Antibody Fv design against the dehydratase medium subunit

The target is the dehydratase medium subunit from Bacillaceae, possibly a single domain of it: MEHKRIFIPILHREDIEPCALKEVCAGLEEEGVPYLLKQIKHENQNDSFTPLQVKVVIEDDKMMVYHEKIVSGEPYITEKKGNERLLGKNAARLVKGLPLTFVGEHERSFSN

The starting Fv, with its heavy chain (HC) and light chain (LC) each numbered sequentially: VH: QVQLQQSGAELVRPGTSVKMSCKAAGYTSIYLTIGWIKQRPGHGLEWIGDIAIANGKTNYNEKFKVKATLTADTSSVTAYMQLSSLTSEDSAIYYCTRETLFRLAYWGQGTLVTVSA VL: DIVMTQSPSSLAMSVGQKVTLSCKSSQSLLYDFFGRNLLAWYQQKPGQSPKMLVYFASVRDSGVPDRFIGSGSGTDFTLTISSVQAEDLADYFCQQSYSSPLTFGAGTKLELK

Modelled complex:
């Protein structure tokens, strides 16, 4: 039986801030989920393989986690610059079915 | 709010060159891609190319590869476009934009270039 | 290059009427890997630079009024203005981000009666 490579694809620009990319990847690595960097440069690659149903998209001012099952195309998680490691961690935890860490809980803490 | 501040209007003669600027004001990062768009009256919008501020890497529309030269100054977070060998067909408004992965998110106010004998 | 074809080239409407603008691409703009159509709509009012209204074919940009509704998929896209206002006098452009070079439609000029 052929084994199948599993990963979360991470879509990013060629000139992404190196520290931001490293931090997103570190979050995924801490949770033990493999990823594949996919550099986008106005060229659409016809690779539709998303074995874990989750994608990460890194833009200049925000970062998103998308899930294939969300038909509207809205991101499941949106994070702002500065939260790169948290985003990577939560992308991995979403795939593993674990509770997400701390964006909403941090806000609830201050509300309590 | 971040803004793209473009240099002022230019009145120039045929056969000369012009260089215009696009300063990214209010940005805290040098990791930006700046696109350039030409608009002639009655001719719509044409993408000229783009440049990454951090490393100066460029992508050109082949149509403009000889006409336009894109450069950047990382320390001032400013992109430049030089148009060479100007003709009347180069008379246009030139916009700079902040390109994200999938869209042209912000636009400068435009630089009017008029090529007149 | 991906050719973007807009229709009509111009349109005169009264305040309160529904307007539908068409944009057709010479090839599919659906990015299979992402599941989104890489098409945006821009509004350009007289004397101003373009402003993005819609991206991913149907997602309104922040601050854009609800009357602007983008729809469509693949090669056929529409921008609907559900109840035209006087301030909507502008040129409207579609633009693809699927492949380099980025290309625009020729525009639709919306005129108010």

Every structure and outcome here reflects how a structure prediction model sees the interface, and none comes from an experiment.

The first variant combines HC Thr100Phe and HC Phe102Ile in CDR-H3, and computed binding goes down relative to the starting design. A small polar side chain becomes aromatic, while a nearby ring becomes a branched aliphatic group. Neither design is placed reliably on the target, so contacts cannot explain the drop. The starting design remains the current lead.

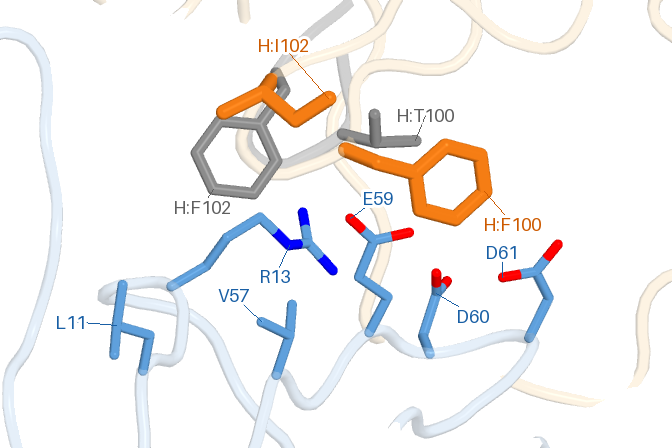
HC Thr100Phe and HC Phe102Ile, with old side chains in gray, new ones in orange and target residues, including Arg13, Glu59 and Asp60, in blue. In every panel, a dashed line is a polar contact in that particular model; the text counts only contacts that most of the models share.

LC Phe33Asp, in CDR-L1, lowers computed binding. The substitution trades a hydrophobic ring for a short, negatively charged side chain. Losing nonpolar surface may be the cost, though there is no dependable pose to check this against.

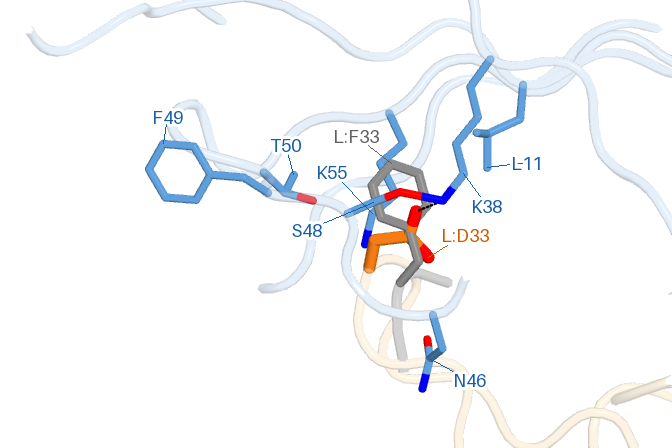
LC Phe33Asp with target Leu11, Lys38, Phe49, Thr50 and Lys55.

With LC Tyr31Ile, in the same loop, computed binding falls. Isoleucine is hydrophobic but lacks both the flat ring and the hydroxyl of tyrosine. The docking is uncertain before and after, leaving open which feature matters.

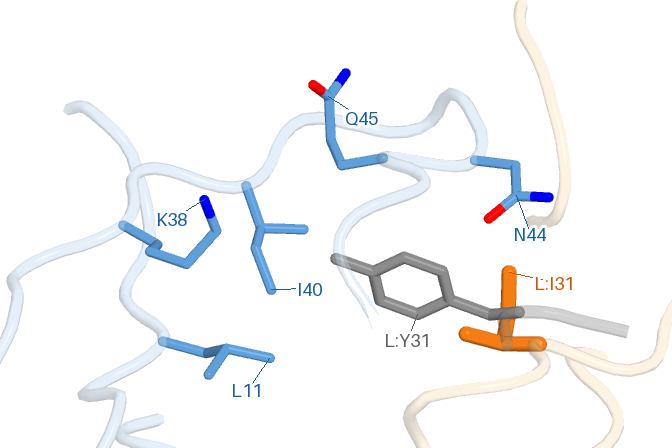
LC Tyr31Ile with target Leu11, Ile40, Asn44 and Gln45.

Pairing HC Tyr31Lys in CDR-H1 with LC Tyr31Val takes computed binding down. Each chain gives up an aromatic ring, one for a flexible cation and the other for a small branched group. No trustworthy pose emerges, and the loss cannot be divided between them.

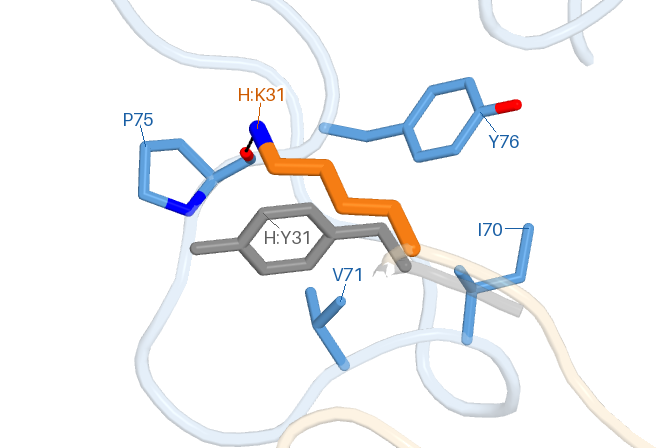
HC Tyr31Lys, with the old binder laid onto the new pose, and target Ile70, Val71, Pro75 and Tyr76.

LC Phe33Leu together with LC Ser99Arg in CDR-L3 reduces computed binding. Leucine keeps position 33 nonpolar without a ring, and arginine adds bulk and positive charge. Either could be responsible, and the placement on the target is too uncertain to help.

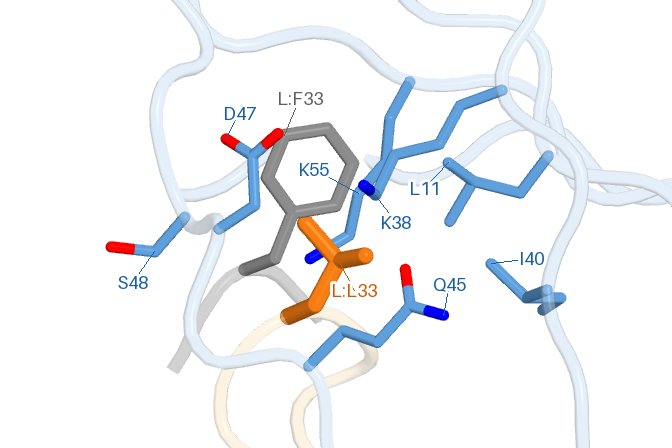
LC Phe33Leu with target Leu11, Lys38, Ile40 and Lys55.

When HC Tyr31Ile is made alone, computed binding drops. This suggests that hydrophobic character is not enough to replace tyrosine here, although no reliable contacts are available to confirm it.

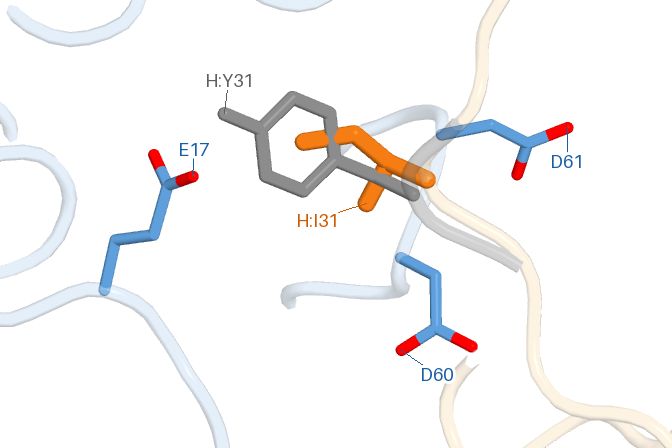
HC Tyr31Ile, with the old binder superimposed on the new pose, and target Glu17, Asp60 and Asp61.

LC Ser99Ala sends computed binding down. Only a hydroxyl is removed from CDR-L3, and with the binding mode unresolved its role is unknown. The current lead is still the starting design.

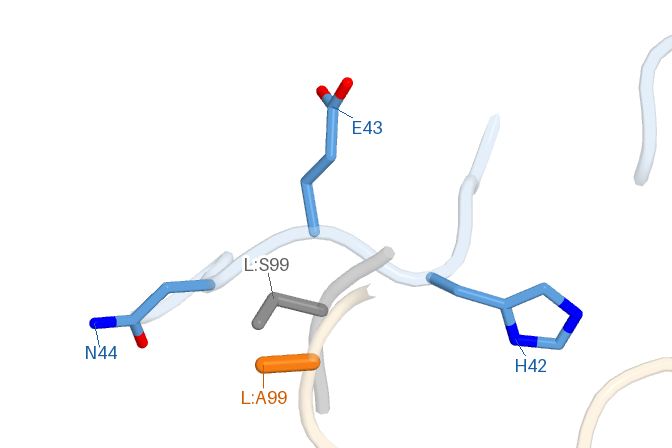
LC Ser99Ala with target His42, Glu43 and Asn44.

With LC Arg36Lys, in CDR-L1, computed binding goes up sharply. The Fv now takes a well-defined position on the target, with LC Lys36 resting against target Tyr66. The positive charge is retained, but a broad guanidinium group gives way to a compact amine. The slimmer side chain may fit better beside the target's ring, though arginine has no reliable contacts for comparison. This variant becomes the current lead, and LC Lys36 is carried forward.

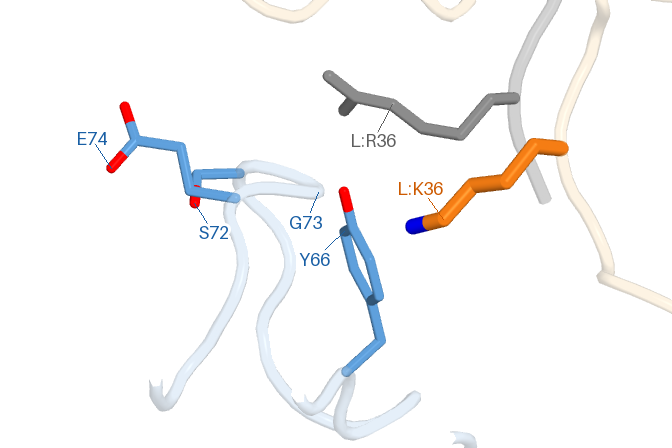
LC Arg36Lys with target Tyr66, Ser72, Gly73 and Glu74.

HC Tyr31Lys combined with LC Tyr98Lys brings computed binding far below that of the current lead. In the lead, HC Tyr31 lies against target Glu17 and Pro18 and makes a backbone hydrogen bond to target Arg13, while LC Tyr98 in CDR-L3 only grazes target Glu43 and Gln45. With the lysines, the defined pose is lost. Aromatic rings pack well on proline, which makes the HC substitution a plausible cause, but the variant does not isolate it.

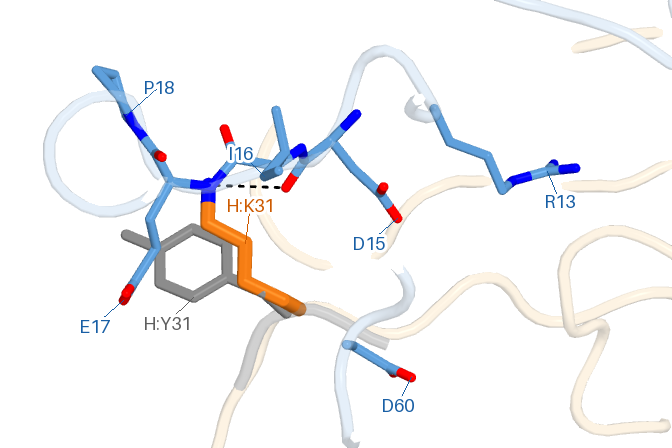
HC Tyr31Lys with target Arg13, Ile16, Glu17 and Pro18.

HC Asn55Thr, in CDR-H2, leaves computed binding about level. The asparagine only brushes target Asp15, and threonine makes no lasting contact, so little seems to depend on this side chain. Elsewhere, LC Phe33 exchanges its contact with target Leu11 for one with target Asp47. The substitution is not kept.

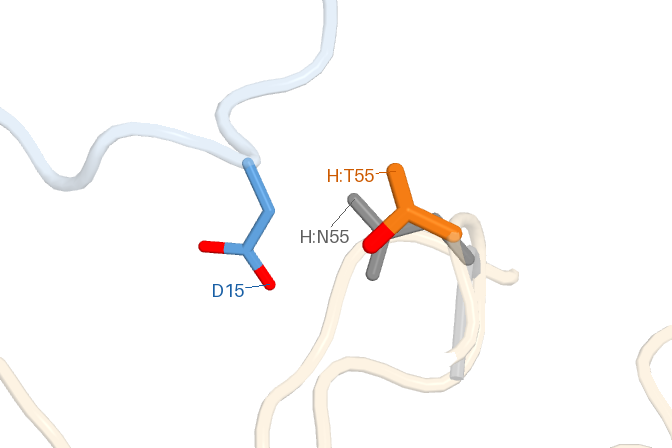
HC Asn55Thr with target Asp15.

After HC Tyr27Glu, in CDR-H1, computed binding goes down. Tyrosine hydrogen bonds to target Asp60 and sits against both Asp60 and Asp61, whereas glutamate holds no stable contact. A carboxylate is probably repelled by this acidic loop. The salt bridge from HC Arg98 to target Asp61 also disappears, as does the packing of LC Phe33 on target Phe49 and LC Val59 on target Gly73. HC Thr100 and HC Arg103 gain polar links to target Glu59, and LC Asp32 meets target Asn46, but these apparently do not compensate.

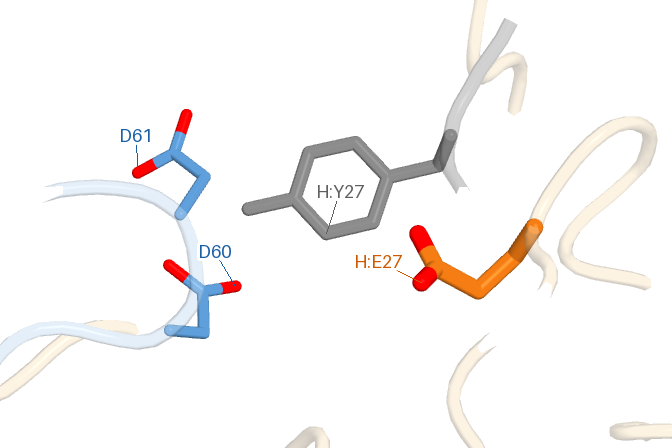
HC Tyr27Glu with target Asp60 and Asp61.

A variant carrying HC Arg98Ser and LC Asp32Trp shows a steep fall in computed binding. In the current lead, HC Arg98 in CDR-H3 forms a salt bridge with target Asp61, and LC Asp32 in CDR-L1 just reaches target Asn46 and Asp47. The variant no longer docks convincingly. Serine cannot supply the charge pairing, and tryptophan may crowd the target loop, so either or both could account for the result.

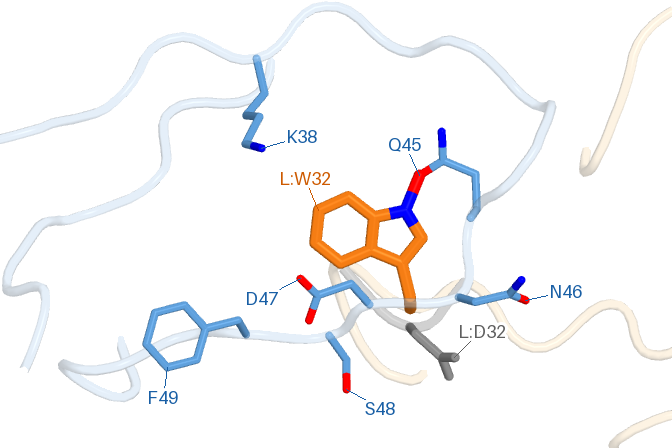
LC Asp32Trp with target Gln45, Asn46, Asp47 and Phe49.

HC Leu101Ile, in CDR-H3, makes little difference to computed binding. Leucine nestles among target Leu11, His12, Arg13, Ile40 and Glu59, with a backbone hydrogen bond to Glu59. Isoleucine preserves all of this except the Leu11 contact, suggesting that the site tolerates different branching in a hydrophobic side chain of the same size. The current lead keeps leucine.

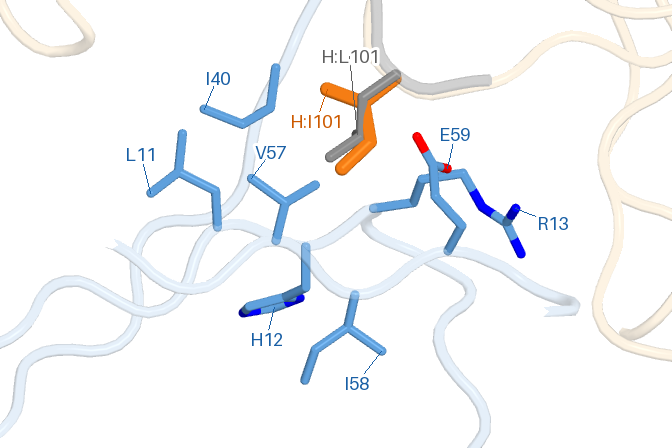
HC Leu101Ile with target Leu11, His12, Arg13, Ile40 and Glu59.

LC Tyr31Phe and LC Val59Asn together drive computed binding down by a wide margin. Beforehand, LC Tyr31 leans on target Ile40 and LC Val59, in CDR-L2, on target Gly73. Afterward, the Fv has no settled position. Phenylalanine removes just a hydroxyl, while asparagine puts a polar amide where a nonpolar group lay against the target's glycine. This variant alone cannot separate their effects.

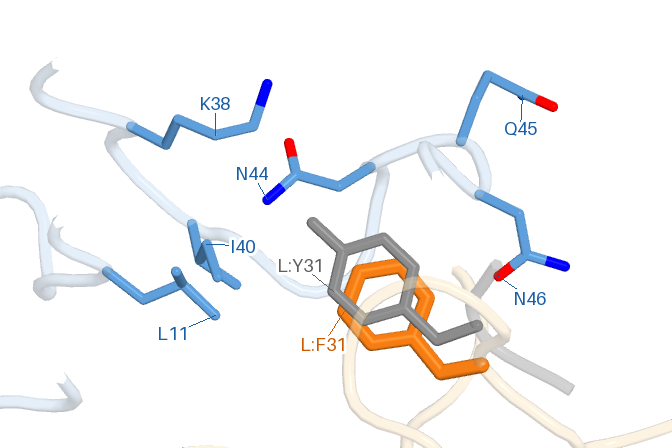
LC Tyr31Phe with target Leu11, Lys38, Ile40 and Asn44.

LC Asp32Ser raises computed binding. Where aspartate made only glancing contact with target Asn46 and Asp47, serine engages Asn46 through both side-chain and backbone hydrogen bonding. A small neutral hydroxyl suits an amide partner, and removing a negative charge near target Asp47 may help too. More of the same target loop joins the interface: HC Trp47 meets His42, LC Tyr31 meets Asn44, and LC Ser97 makes a backbone hydrogen bond to Asn44. The variant becomes the current lead, with LC Ser32 and LC Lys36.

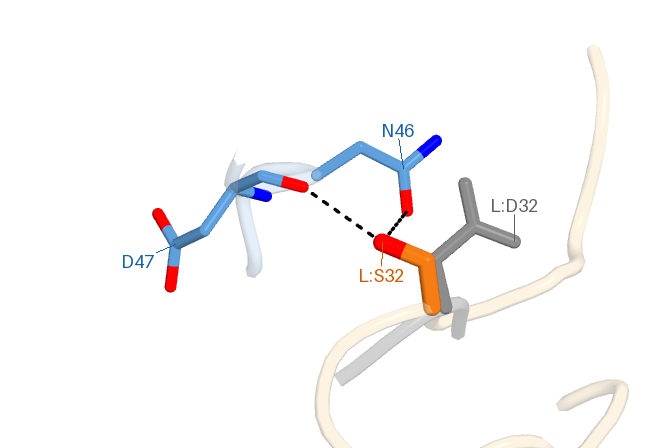
LC Asp32Ser with target Asn46 and Asp47.

With LC Tyr31Phe alone on this lead, computed binding is essentially unchanged. The ring still touches target Ile40 and Asn44 and loses only Gln45, so the hydroxyl appears dispensable. Given the earlier drop with isoleucine, the aromatic ring is probably what counts. The result also points to LC Val59Asn as the likelier problem in the earlier pair, although that variant still had LC Asp32. Tyrosine stays in the current lead.

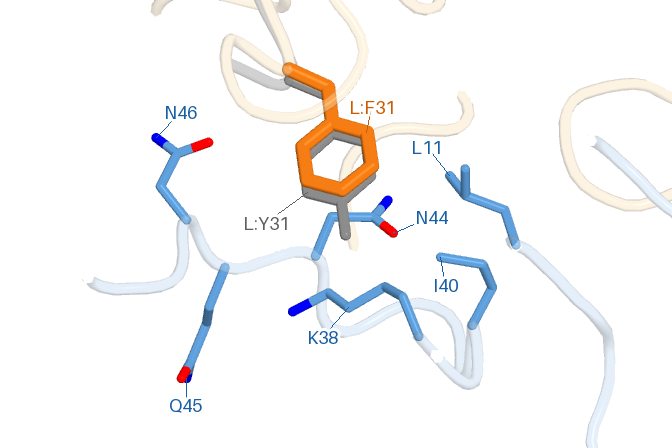
LC Tyr31Phe with target Ile40, Asn44, Gln45 and Asn46.

HC Ala52Ile and HC Asn59His are made together in CDR-H2, and computed binding goes up. Alanine touches only target Asp15, while the larger isoleucine covers Glu14 as well. At position 59, asparagine's contact with target His42 gives way to a hydrogen bond from histidine to target Glu14. HC Thr33 gains a backbone hydrogen bond to target Asp15, and HC Glu99 and HC Thr100 do likewise with target Arg13. In exchange, HC Tyr31 loses its backbone bond to Arg13, HC Trp47 leaves target His42, and HC Arg98 loses its salt bridge to target Asp61. A closer fit along target Arg13 to Asp15 plausibly outweighs these losses, but neither substitution can be credited alone. Both are kept.

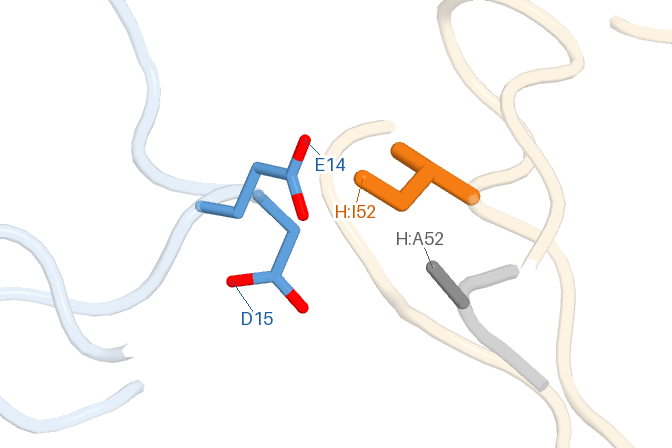
HC Ala52Ile with target Glu14 and Asp15.

The best design overall carries HC Ala52Ile, HC Asn59His, LC Asp32Ser and LC Arg36Lys, and its computed binding is far above that of the starting Fv: VH: QVQLQQSGAELVRPGTSVKMSCKAAGYTSIYLTIGWIKQRPGHGLEWIGDIIIANGKTHYNEKFKVKATLTADTSSVTAYMQLSSLTSEDSAIYYCTRETLFRLAYWGQGTLVTVSA VL: DIVMTQSPSSLAMSVGQKVTLSCKSSQSLLYSFFGKNLLAWYQQKPGQSPKMLVYFASVRDSGVPDRFIGSGSGTDFTLTISSVQAEDLADYFCQQSYSSPLTFGAGTKLELK

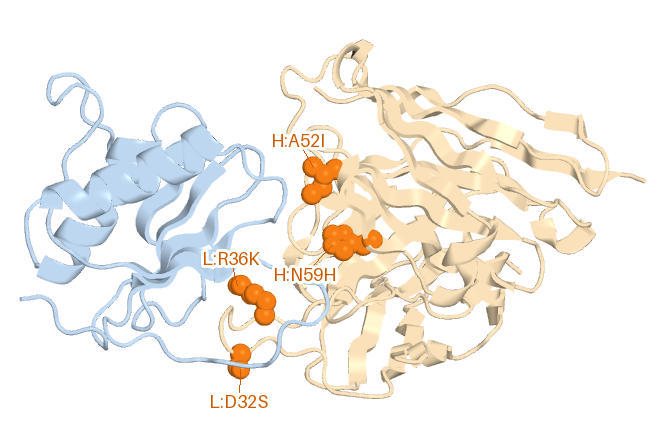
The final complex, with the target in pale blue, the binder in pale orange and side chains that differ from the start as orange spheres.

The predictions favor a binder that covers the target's hydrophobic strand residues and offers polar partners to the surrounding loops. In the final model, LC Phe33 spreads over target Pro9, Leu11, Lys38, Thr50 and Lys55, LC Phe34 covers Leu11, Val57 and Tyr66, and LC Tyr31 also rests on Leu11. Within this CDR, the favored choices are an aromatic ring at LC 31 and LC 33, a small neutral hydrogen bonding group at LC 32 for target Asn46, and lysine over arginine at LC 36, which ends up bonded to the backbone of target Gly73.

On the HC, the predictions favor leucine or isoleucine at 101, alongside Phe102 against target Ile40, and tyrosine at 27 and 31. Positive side chains meet the target's acids, with HC Lys57 pairing with Glu14, HC Arg98 with Asp60 and HC Arg103 with Glu59, though none is tested alone. HC Ile52 and HC His59, favored as a pair, join HC Thr33 and the CDR-H3 backbone in holding target Arg13 to Asp15.

The predictions disfavor acidic side chains at HC 27, LC 32 and LC 33, and isoleucine in place of tyrosine at position 31 of either chain. The largest computed losses come from paired substitutions, which are best avoided: lysines at HC 31 and LC 98, serine at HC 98 with tryptophan at LC 32, and phenylalanine at LC 31 with asparagine at LC 59.